Editing an antibody Fv against NrdH-redoxin

The starting design was an antibody Fv whose heavy chain lay against a helical face of NrdH-redoxin from Bacillaceae, with the light chain reaching toward both ends of the target sequence. All structures and outcomes here are a structural model's predictions, plausible but untested by experiment.

Target sequence: MKKEVIIYTTTLCSVCAMVKTFFTNLNIPFQEVNIDFNPLAMVKLVSKTFRLTVPQTNINGEWVFGFNPGLMLEKWNALIK

Starting design: VH: QVQLQQSDAELVKPGASVKISCKASGYTFTNYVMHWVKQKPEQGLEWIGYIFVATGYTKYNEKFKGKATLTADKSSSTAYMQLNSLTSEDSAVYFCKMNALDYWGQGTTLTVSS VL: DIVMTQSQKFMSTSLGNRVSVTCKASQNIQSYLAWFQQKPGQSPKTLIYSASTRHSGVPDRFTGSGSGTDFTLTINNVQSEDLAEYFCQQYYDNNYTFGGGTKLEIK

Predicted complex (target, then binder):
């Protein structure tokens, strides 16, 4: 299966920047969805997670909220089989 | 330009500890992960672990848990690796490297001899 | 652990020739593969990441190919400065492992 990371962000989010920097430095590719400019994405995100805060990161279909490197890597590695 | 300057070669006795330094310059130290790698001539390269300097988060290769401890001093832009309970198997060249794919330090030779 | 195998320990070639260094992963690592060059007495340098993307400043005569389990570093028009050892490394599972290396000699 393909590994996938999608990070939901806003423009002035320092924690979002930290998540992106962490993945970039580990050469883990990701898509960014900035919800400031995409109200439909914001509504869809909230309907799935029931959270308004960022970052919210979907890693291989699993959600991680905020900056949590241990959990982020656990979810990233979960498709090794 | 990015530079990683490692501390000088060490000659130590079995059972001792050593702390190898890696001083970074030419970039914002806190924005990056610092990796450590062991190289032995006949055994190749082994990844030891990394530290995400911004938060102090570390991840270790299971083989090196309890052997290696990774730290960083933001004020001096210096990463450290401490190796404990040294044996002859720890004799190697140790590298720091910025990020997974980027710059490498010049290496620090550790010799553990009785 | 994901085992990375470089079956050729030594390779010898002449200036201007084309040489291929191979690397096999013990499981599917997609394209999470890097190549490093280590010249005698020096630290390693990154050549290729993402299986086929050249690192900044790497000459275009170095090309990477493959995905899944089988990967190749190809050096076209071999130059005297290409005398080095070449390693592959996987970064698929955040438990980085390296191939055993391939030493390239130039006649």
């Amino acid at each position: 299966m393909k590994k996938e990371v999608i990070i939901y962000t806003t423009t002035l989010c320092s924690v979002c920047a930290m998540v992106k920097t962490f993945f970039t430095n580990l050469n883990i590719p990701f898509q960014e969805v900035n919800i400031d400019f995409n109200p439909l994405a914001m509504v869809k995100l909230v309907s799935k997670t029931f959270r308004l805060t960022v970052p919210q990161t979907n890693i291989n279909g699993e959600w991680v909220f905020g900056f949590n490197p241990g959990l982020m890597l656990e979810k990233w590695n979960a498709l090794i089989k | 330009q990015v530079q990683l300057q490692q501390s000088d070669a060490e000659l130590v006795k079995p059972g001792a500890s050593v702390k190898i330094s890696c001083k970074a310059s030419g970039y914002t130290f806190t924005n990056y992960v610092m990796h450590w790698v062991k190289q032995k001539p006949e055994q190749g390269l082994e990844w030891i672990g990394y530290i995400f300097v911004a938060t102090g988060y570390t991840k270790y290769n299971e083989k090196f848990k309890g052997k290696a401890t990774l730290t960083a001093d933001k004020s001096s832009s210096t990463a450290y690796m401490q190796l404990n309970s040294l044996t002859s198997e720890d004799s190697a060249v140790y590298f720091c490297k910025m990020n997974a794919l980027d710059y490498w330090g010049q290496g620090t030779t550790l010799t553990v001899s009785s | 652990d994901i085992v990375m195998t470089q079956s050729q320990k030594f390779m010898s070639t002449s200036l201007g020739n084309r040489v291929s260094v191979t690397c096999k992963a013990s499981q599917n690592i997609q394209s999470y593969l890097a190549w490093f060059q280590q010249k005698p007495g020096q630290s390693p340098k990154t050549l290729i990441y993402s299986a086929s993307t050249r690192h900044s400043g790497v000459p275009d005569r170095f090309t990477g190919s493959g995905s899944g389990t089988d990967f190749t570093l190809t050096i076209n028009n071999v130059q005297s400065e290409d005398l080095a050892e070449y390693f592959c490394q996987q970064y698929y599972d955040n438990n980085y492992t390296f191939g055993g290396g391939t030493k390239l000699e130039i006649k």

Binder residues carry H: or L: for the heavy or light chain, and unprefixed residues are the target's. Numbering runs sequentially along each chain, without an antibody scheme. CDR-H1 and CDR-H3 gathered around Asn25, while CDR-H2 covered a mostly nonpolar patch including Met18, Phe22, Leu26, Phe67 and Leu73. The light chain met Met1, Lys3, Asn27, Pro29, Leu73, Trp76 and Asn77. Each variant was built from and compared with the best design so far, called the reference.

The first edit was L:N94T in CDR-L3, where the asparagine rested against Leu73. Computed binding went up, and this variant became the reference. L:Thr94 hydrogen-bonded to Asn77 through both backbone and side chain, while its neighbour L:Asp93 traded a backbone hydrogen bond to Asn77 for simple contact. H:Val33 also gained a backbone hydrogen bond to Asn25, and H:Lys59 reached Leu73. Threonine's short side chain probably held its hydroxyl at a suitable distance from the target's amide.

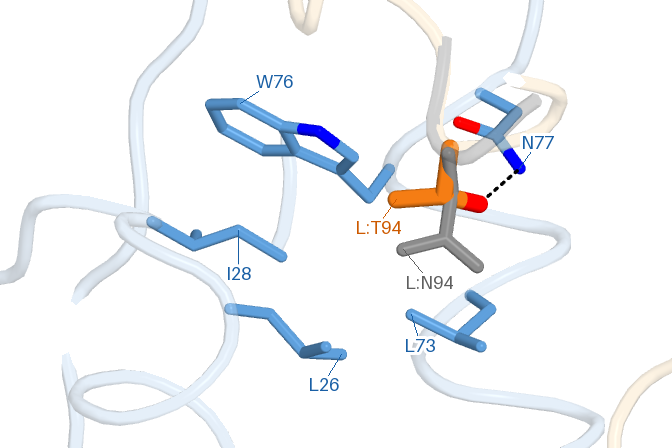
L:N94T near Leu73, Trp76 and Asn77, with the old side chain gray, the new one orange and target residues blue. In every panel, a dashed line is a polar contact in that particular model; the text goes by what most predictions agree on, which may be fewer bonds.

H:F52I replaced a CDR-H2 ring that touched Met18, Thr21, Phe22 and Phe67. The variant scored far below the reference, and the model could not place it reliably. Isoleucine is also hydrophobic, but its smaller, branched shape probably could not cover the patch as a flat ring did.

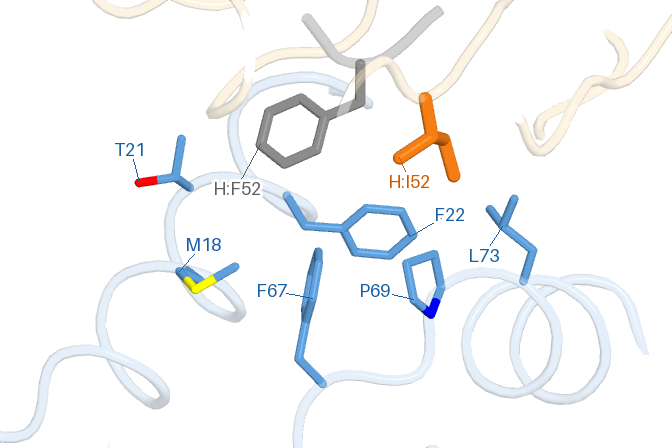
H:F52I beside Met18, Thr21, Phe22 and Phe67.

L:D93G removed the CDR-L3 side chain lying against Asn77. Predicted binding was sharply reduced, with no dependable binding geometry. Besides giving up that contact, glycine may have loosened a loop whose backbone hydrogen-bonded to the target on either side, at L:Tyr92 and L:Thr94.

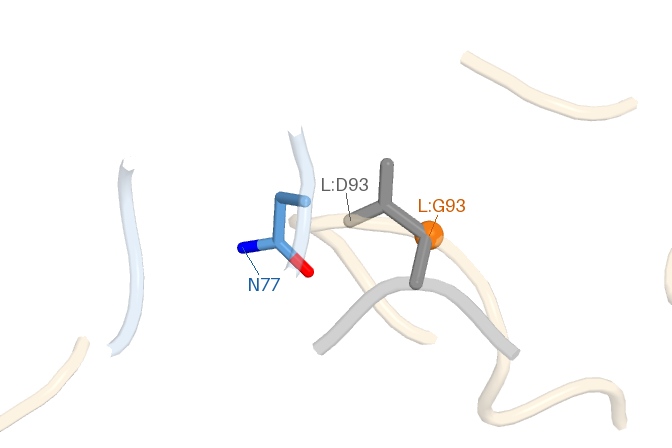
L:D93G near Asn77, laid onto the earlier design's pose.

In CDR-H1, H:N31L changed a residue whose backbone hydrogen-bonded to Asn25. The edit was predicted to destabilize the complex. That bond survived, but leucine added no contact and H:Phe52 lost touch with Thr21. A greasy side chain with nothing to bury itself against may have been a poor trade for a polar one.

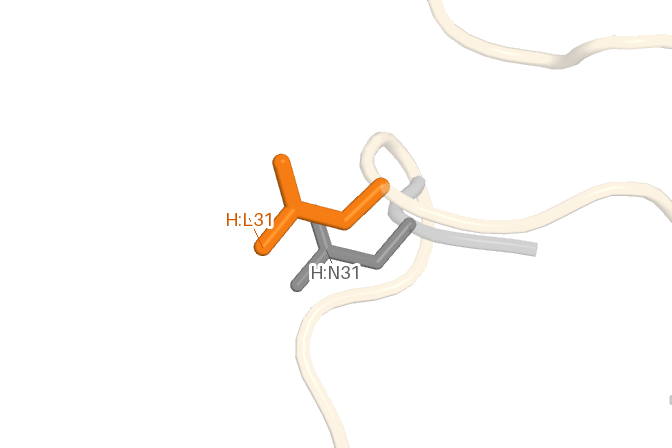
H:N31L, with no target residue close enough to be drawn.

H:N99R and H:A100G came together in CDR-H3, where H:Asn99 lay against Asn25 and H:Ala100 only grazed Asn25 and Asn27. The pair was predicted to stabilize the complex, and both edits entered the reference. H:Arg99 kept the contact with Asn25, and H:Gly100 just brushed that residue. Such similar contacts did not explain the gain, and neither edit could be credited alone.

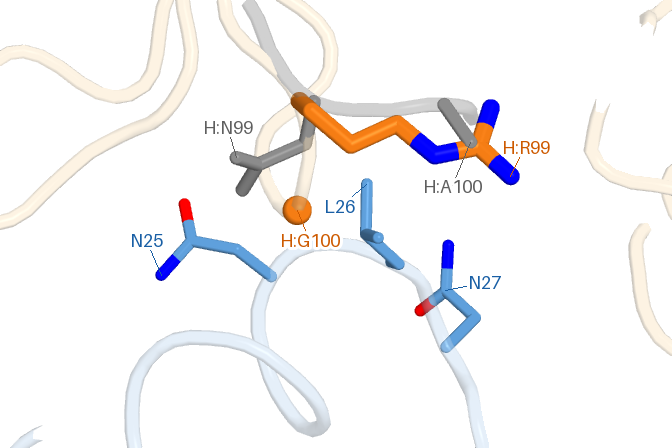
H:N99R and H:A100G beside Asn25, Leu26 and Asn27.

Next came H:Y57E with L:Y96D. The CDR-H2 tyrosine sat against Phe22 and Pro69, while the CDR-L3 tyrosine had only a glancing contact with Leu26. By the model, this variant was far less likely to bind, and its position was uncertain. Replacing rings with carboxylates beside nonpolar residues would plausibly be costly, though the loss could have come from either edit or both.

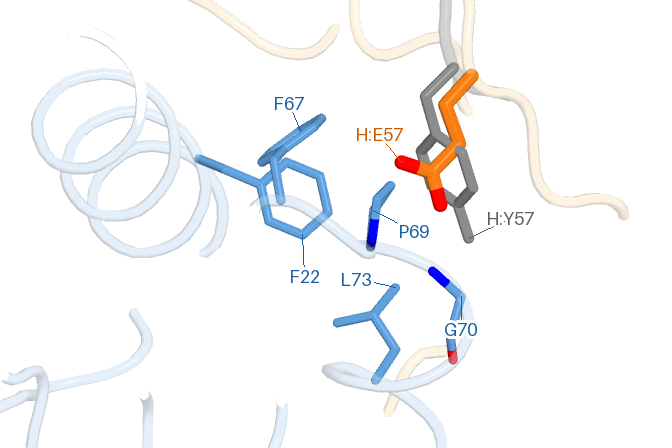
H:Y57E near Phe22, Pro69 and Gly70, laid onto the earlier design's pose.

H:R99T was paired with L:Y96S, replacing the arginine against Asn25 and the tyrosine at the edge of Leu26. Computed binding fell steeply, and no trustworthy arrangement emerged. Both side chains became much smaller, possibly leaving a gap where the two CDR3 loops met the target, but their effects could not be separated.

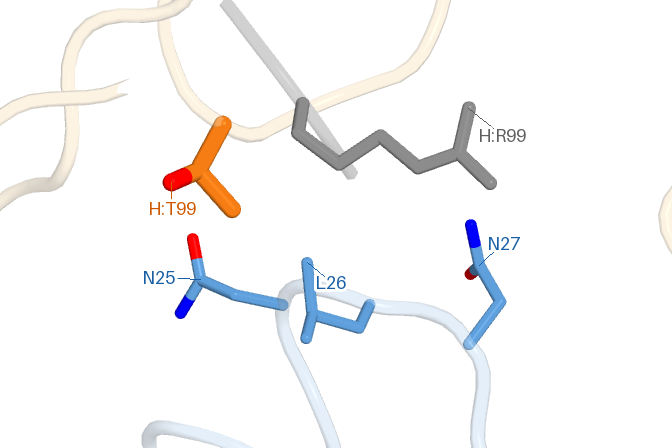
H:R99T near Asn25, Leu26 and Asn27, laid onto the earlier design's pose.

H:V33P altered a CDR-H1 residue that touched Asn25 and Leu26 and made a backbone hydrogen bond to Asn25. It was predicted to destabilize the complex severely, leaving the model unsure how the partners met. Proline has no backbone NH to donate and restricts the chain's shape, either of which could have disrupted this close fit.

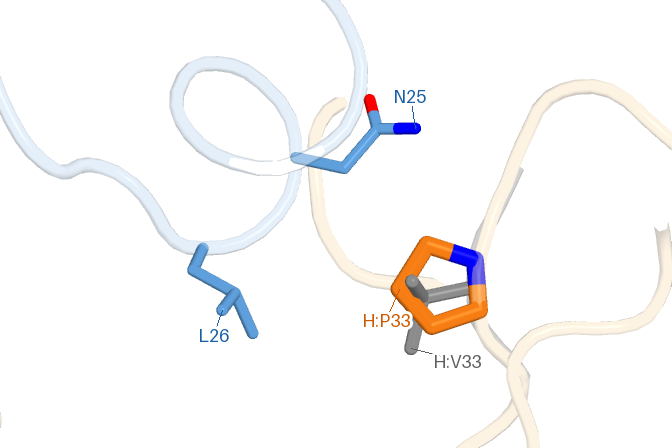
H:V33P beside Asn25 and Leu26.

L:T94V put a methyl group in place of the hydroxyl on the threonine hydrogen-bonded to Asn77. The variant scored below the reference. Valine kept the backbone bond and touched Leu73, but the side-chain bond was gone. Since the two residues are almost the same shape, this suggested that the hydroxyl itself was useful.

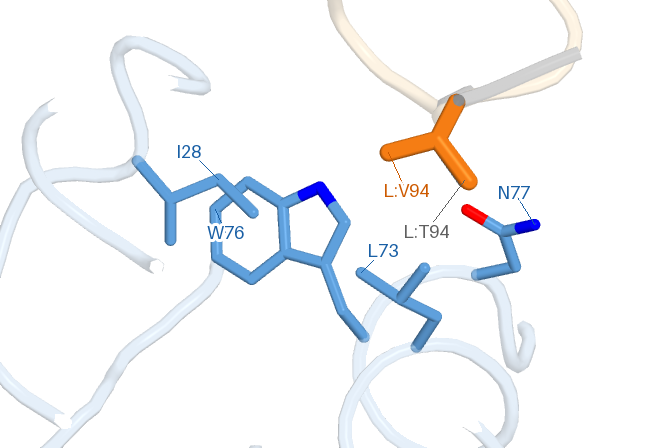
L:T94V among Ile28, Leu73, Trp76 and Asn77.

H:R99Q was a single edit to the arginine lying against Asn25. Predicted binding was greatly reduced, and the model found no convincing placement. With H:Gly100 present, arginine's reach or charge seemed to matter, although the contacts did not show why. This still did not establish which edit had driven the earlier CDR-H3 gain.

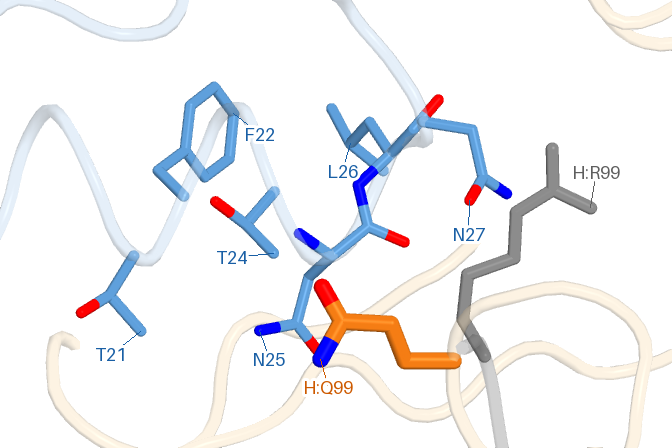
H:R99Q near Asn25, Leu26 and Asn27, laid onto the earlier design's pose.

H:V33F put an aromatic ring in place of the valine nestled against Asn25 and Leu26. Computed binding went down sharply, with no reliable model of the complex. The ring was probably too bulky here. Together with the proline result, this pointed to a need for both a compact side chain and an ordinary backbone.

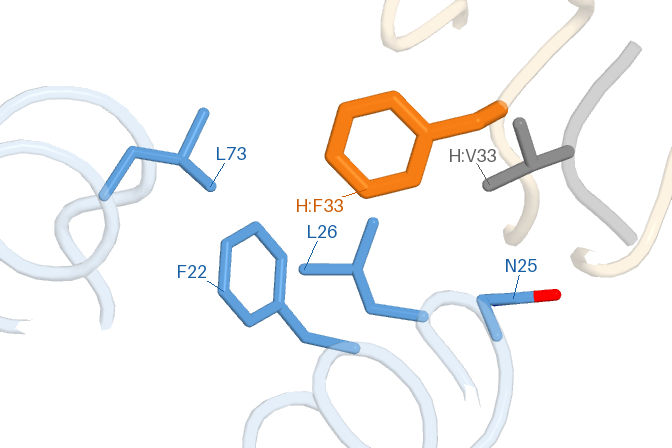
H:V33F near Phe22, Asn25, Leu26 and Leu73.

H:F52Y added a hydroxyl to the ring that, in this reference, touched Thr21, Phe22 and Phe67. The model judged the variant less likely to bind. Tyrosine stayed against Phe22 and Phe67 but lost Thr21, and nearby H:Thr55 lost Met18. Keeping a ring cost less than isoleucine had, yet the polar tip apparently disturbed the fit.

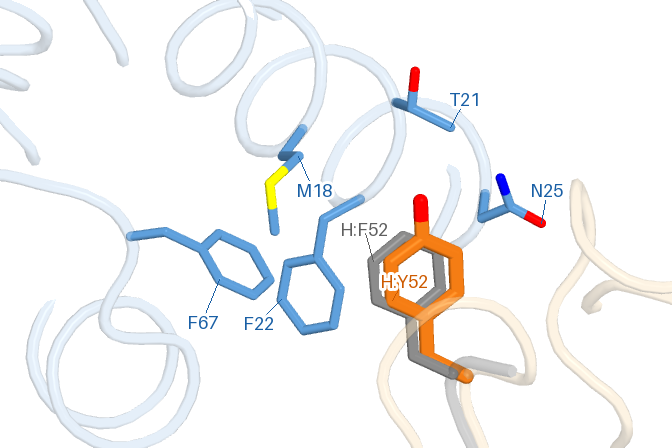
H:F52Y beside Met18, Thr21, Phe22 and Phe67.

H:F52L changed the same ring, this time along with L:Q30Y in CDR-L1, where the glutamine only skimmed Met1, Lys2 and Lys3. The variant scored far below the reference and could not be positioned with confidence. Losing the ring was a plausible cause, given the isoleucine result, but the light-chain edit may also have contributed.

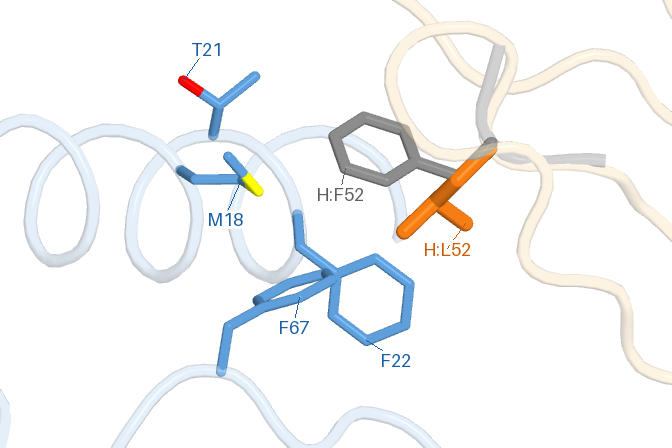
H:F52L near Met18, Thr21, Phe22 and Phe67, laid onto the earlier design's pose.

L:Y91N was combined with L:T94V in CDR-L3, replacing the tyrosine against Asn27 and the threonine bonded to Asn77. Predicted binding dropped heavily, and the binding geometry became uncertain. L:T94V alone had cost less, so the additional loss suggested that the L:Tyr91 ring mattered, at least once the threonine hydroxyl was gone.

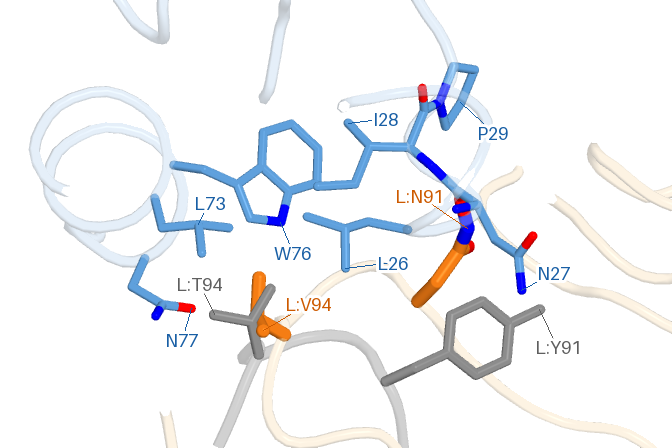
L:Y91N and L:T94V near Asn27, Leu73, Trp76 and Asn77.

H:Y50F removed the hydroxyl from a CDR-H2 tyrosine that rested on Leu26. Predicted binding was greatly improved, and the variant became the reference. H:Phe50 kept Leu26 and also reached Phe22 and Leu73. Without a polar tip to bury, the ring could probably settle further into this hydrophobic patch, echoing the preference for phenylalanine over tyrosine at H:52.

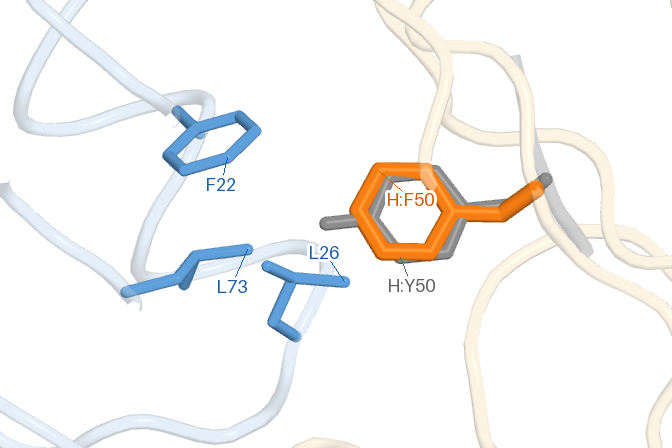
H:Y50F against Phe22, Leu26 and Leu73.

That variant was the best overall, carrying H:Y50F, H:N99R, H:A100G and L:N94T. It scored far above the starting design, and the model was confident in its interface.

Final design: VH: QVQLQQSDAELVKPGASVKISCKASGYTFTNYVMHWVKQKPEQGLEWIGFIFVATGYTKYNEKFKGKATLTADKSSSTAYMQLNSLTSEDSAVYFCKMRGLDYWGQGTTLTVSS VL: DIVMTQSQKFMSTSLGNRVSVTCKASQNIQSYLAWFQQKPGQSPKTLIYSASTRHSGVPDRFTGSGSGTDFTLTINNVQSEDLAEYFCQQYYDTNYTFGGGTKLEIK

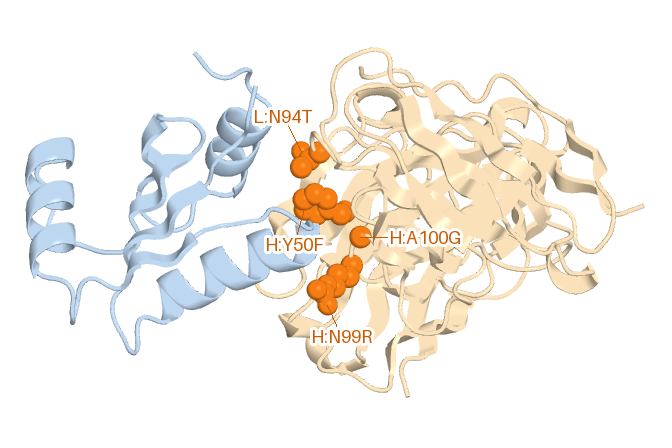
The whole final complex, with the target pale blue, the binder pale orange and side chains that differ from the start shown as orange spheres.

For this target, the predictions favor plain aromatic rings on the nonpolar patch, with H:Phe50 against Phe22, Leu26 and Leu73 and H:Phe52 against Met18, Thr21, Phe22 and Phe67. Around Asn25, they favor a compact H:Val33 with its backbone hydrogen bond, a polar H:Asn31, and H:Arg99 paired with H:Gly100. At Asn77, they favor the small hydroxyl-bearing L:Thr94, with L:Asp93 kept beside it. H:Tyr57 by Phe22 and Pro69 and L:Tyr91 by Asn27 look worth retaining too, though each was changed only alongside another edit.

The predictions argue against a hydroxyl on the ring at H:50 or H:52, an aliphatic substitute at H:52, proline or a bulky ring at H:33, leucine at H:31, glutamine at H:99, glycine at L:93 and valine at L:94. Less certainly, they also discourage acidic side chains beside the hydrophobic patch.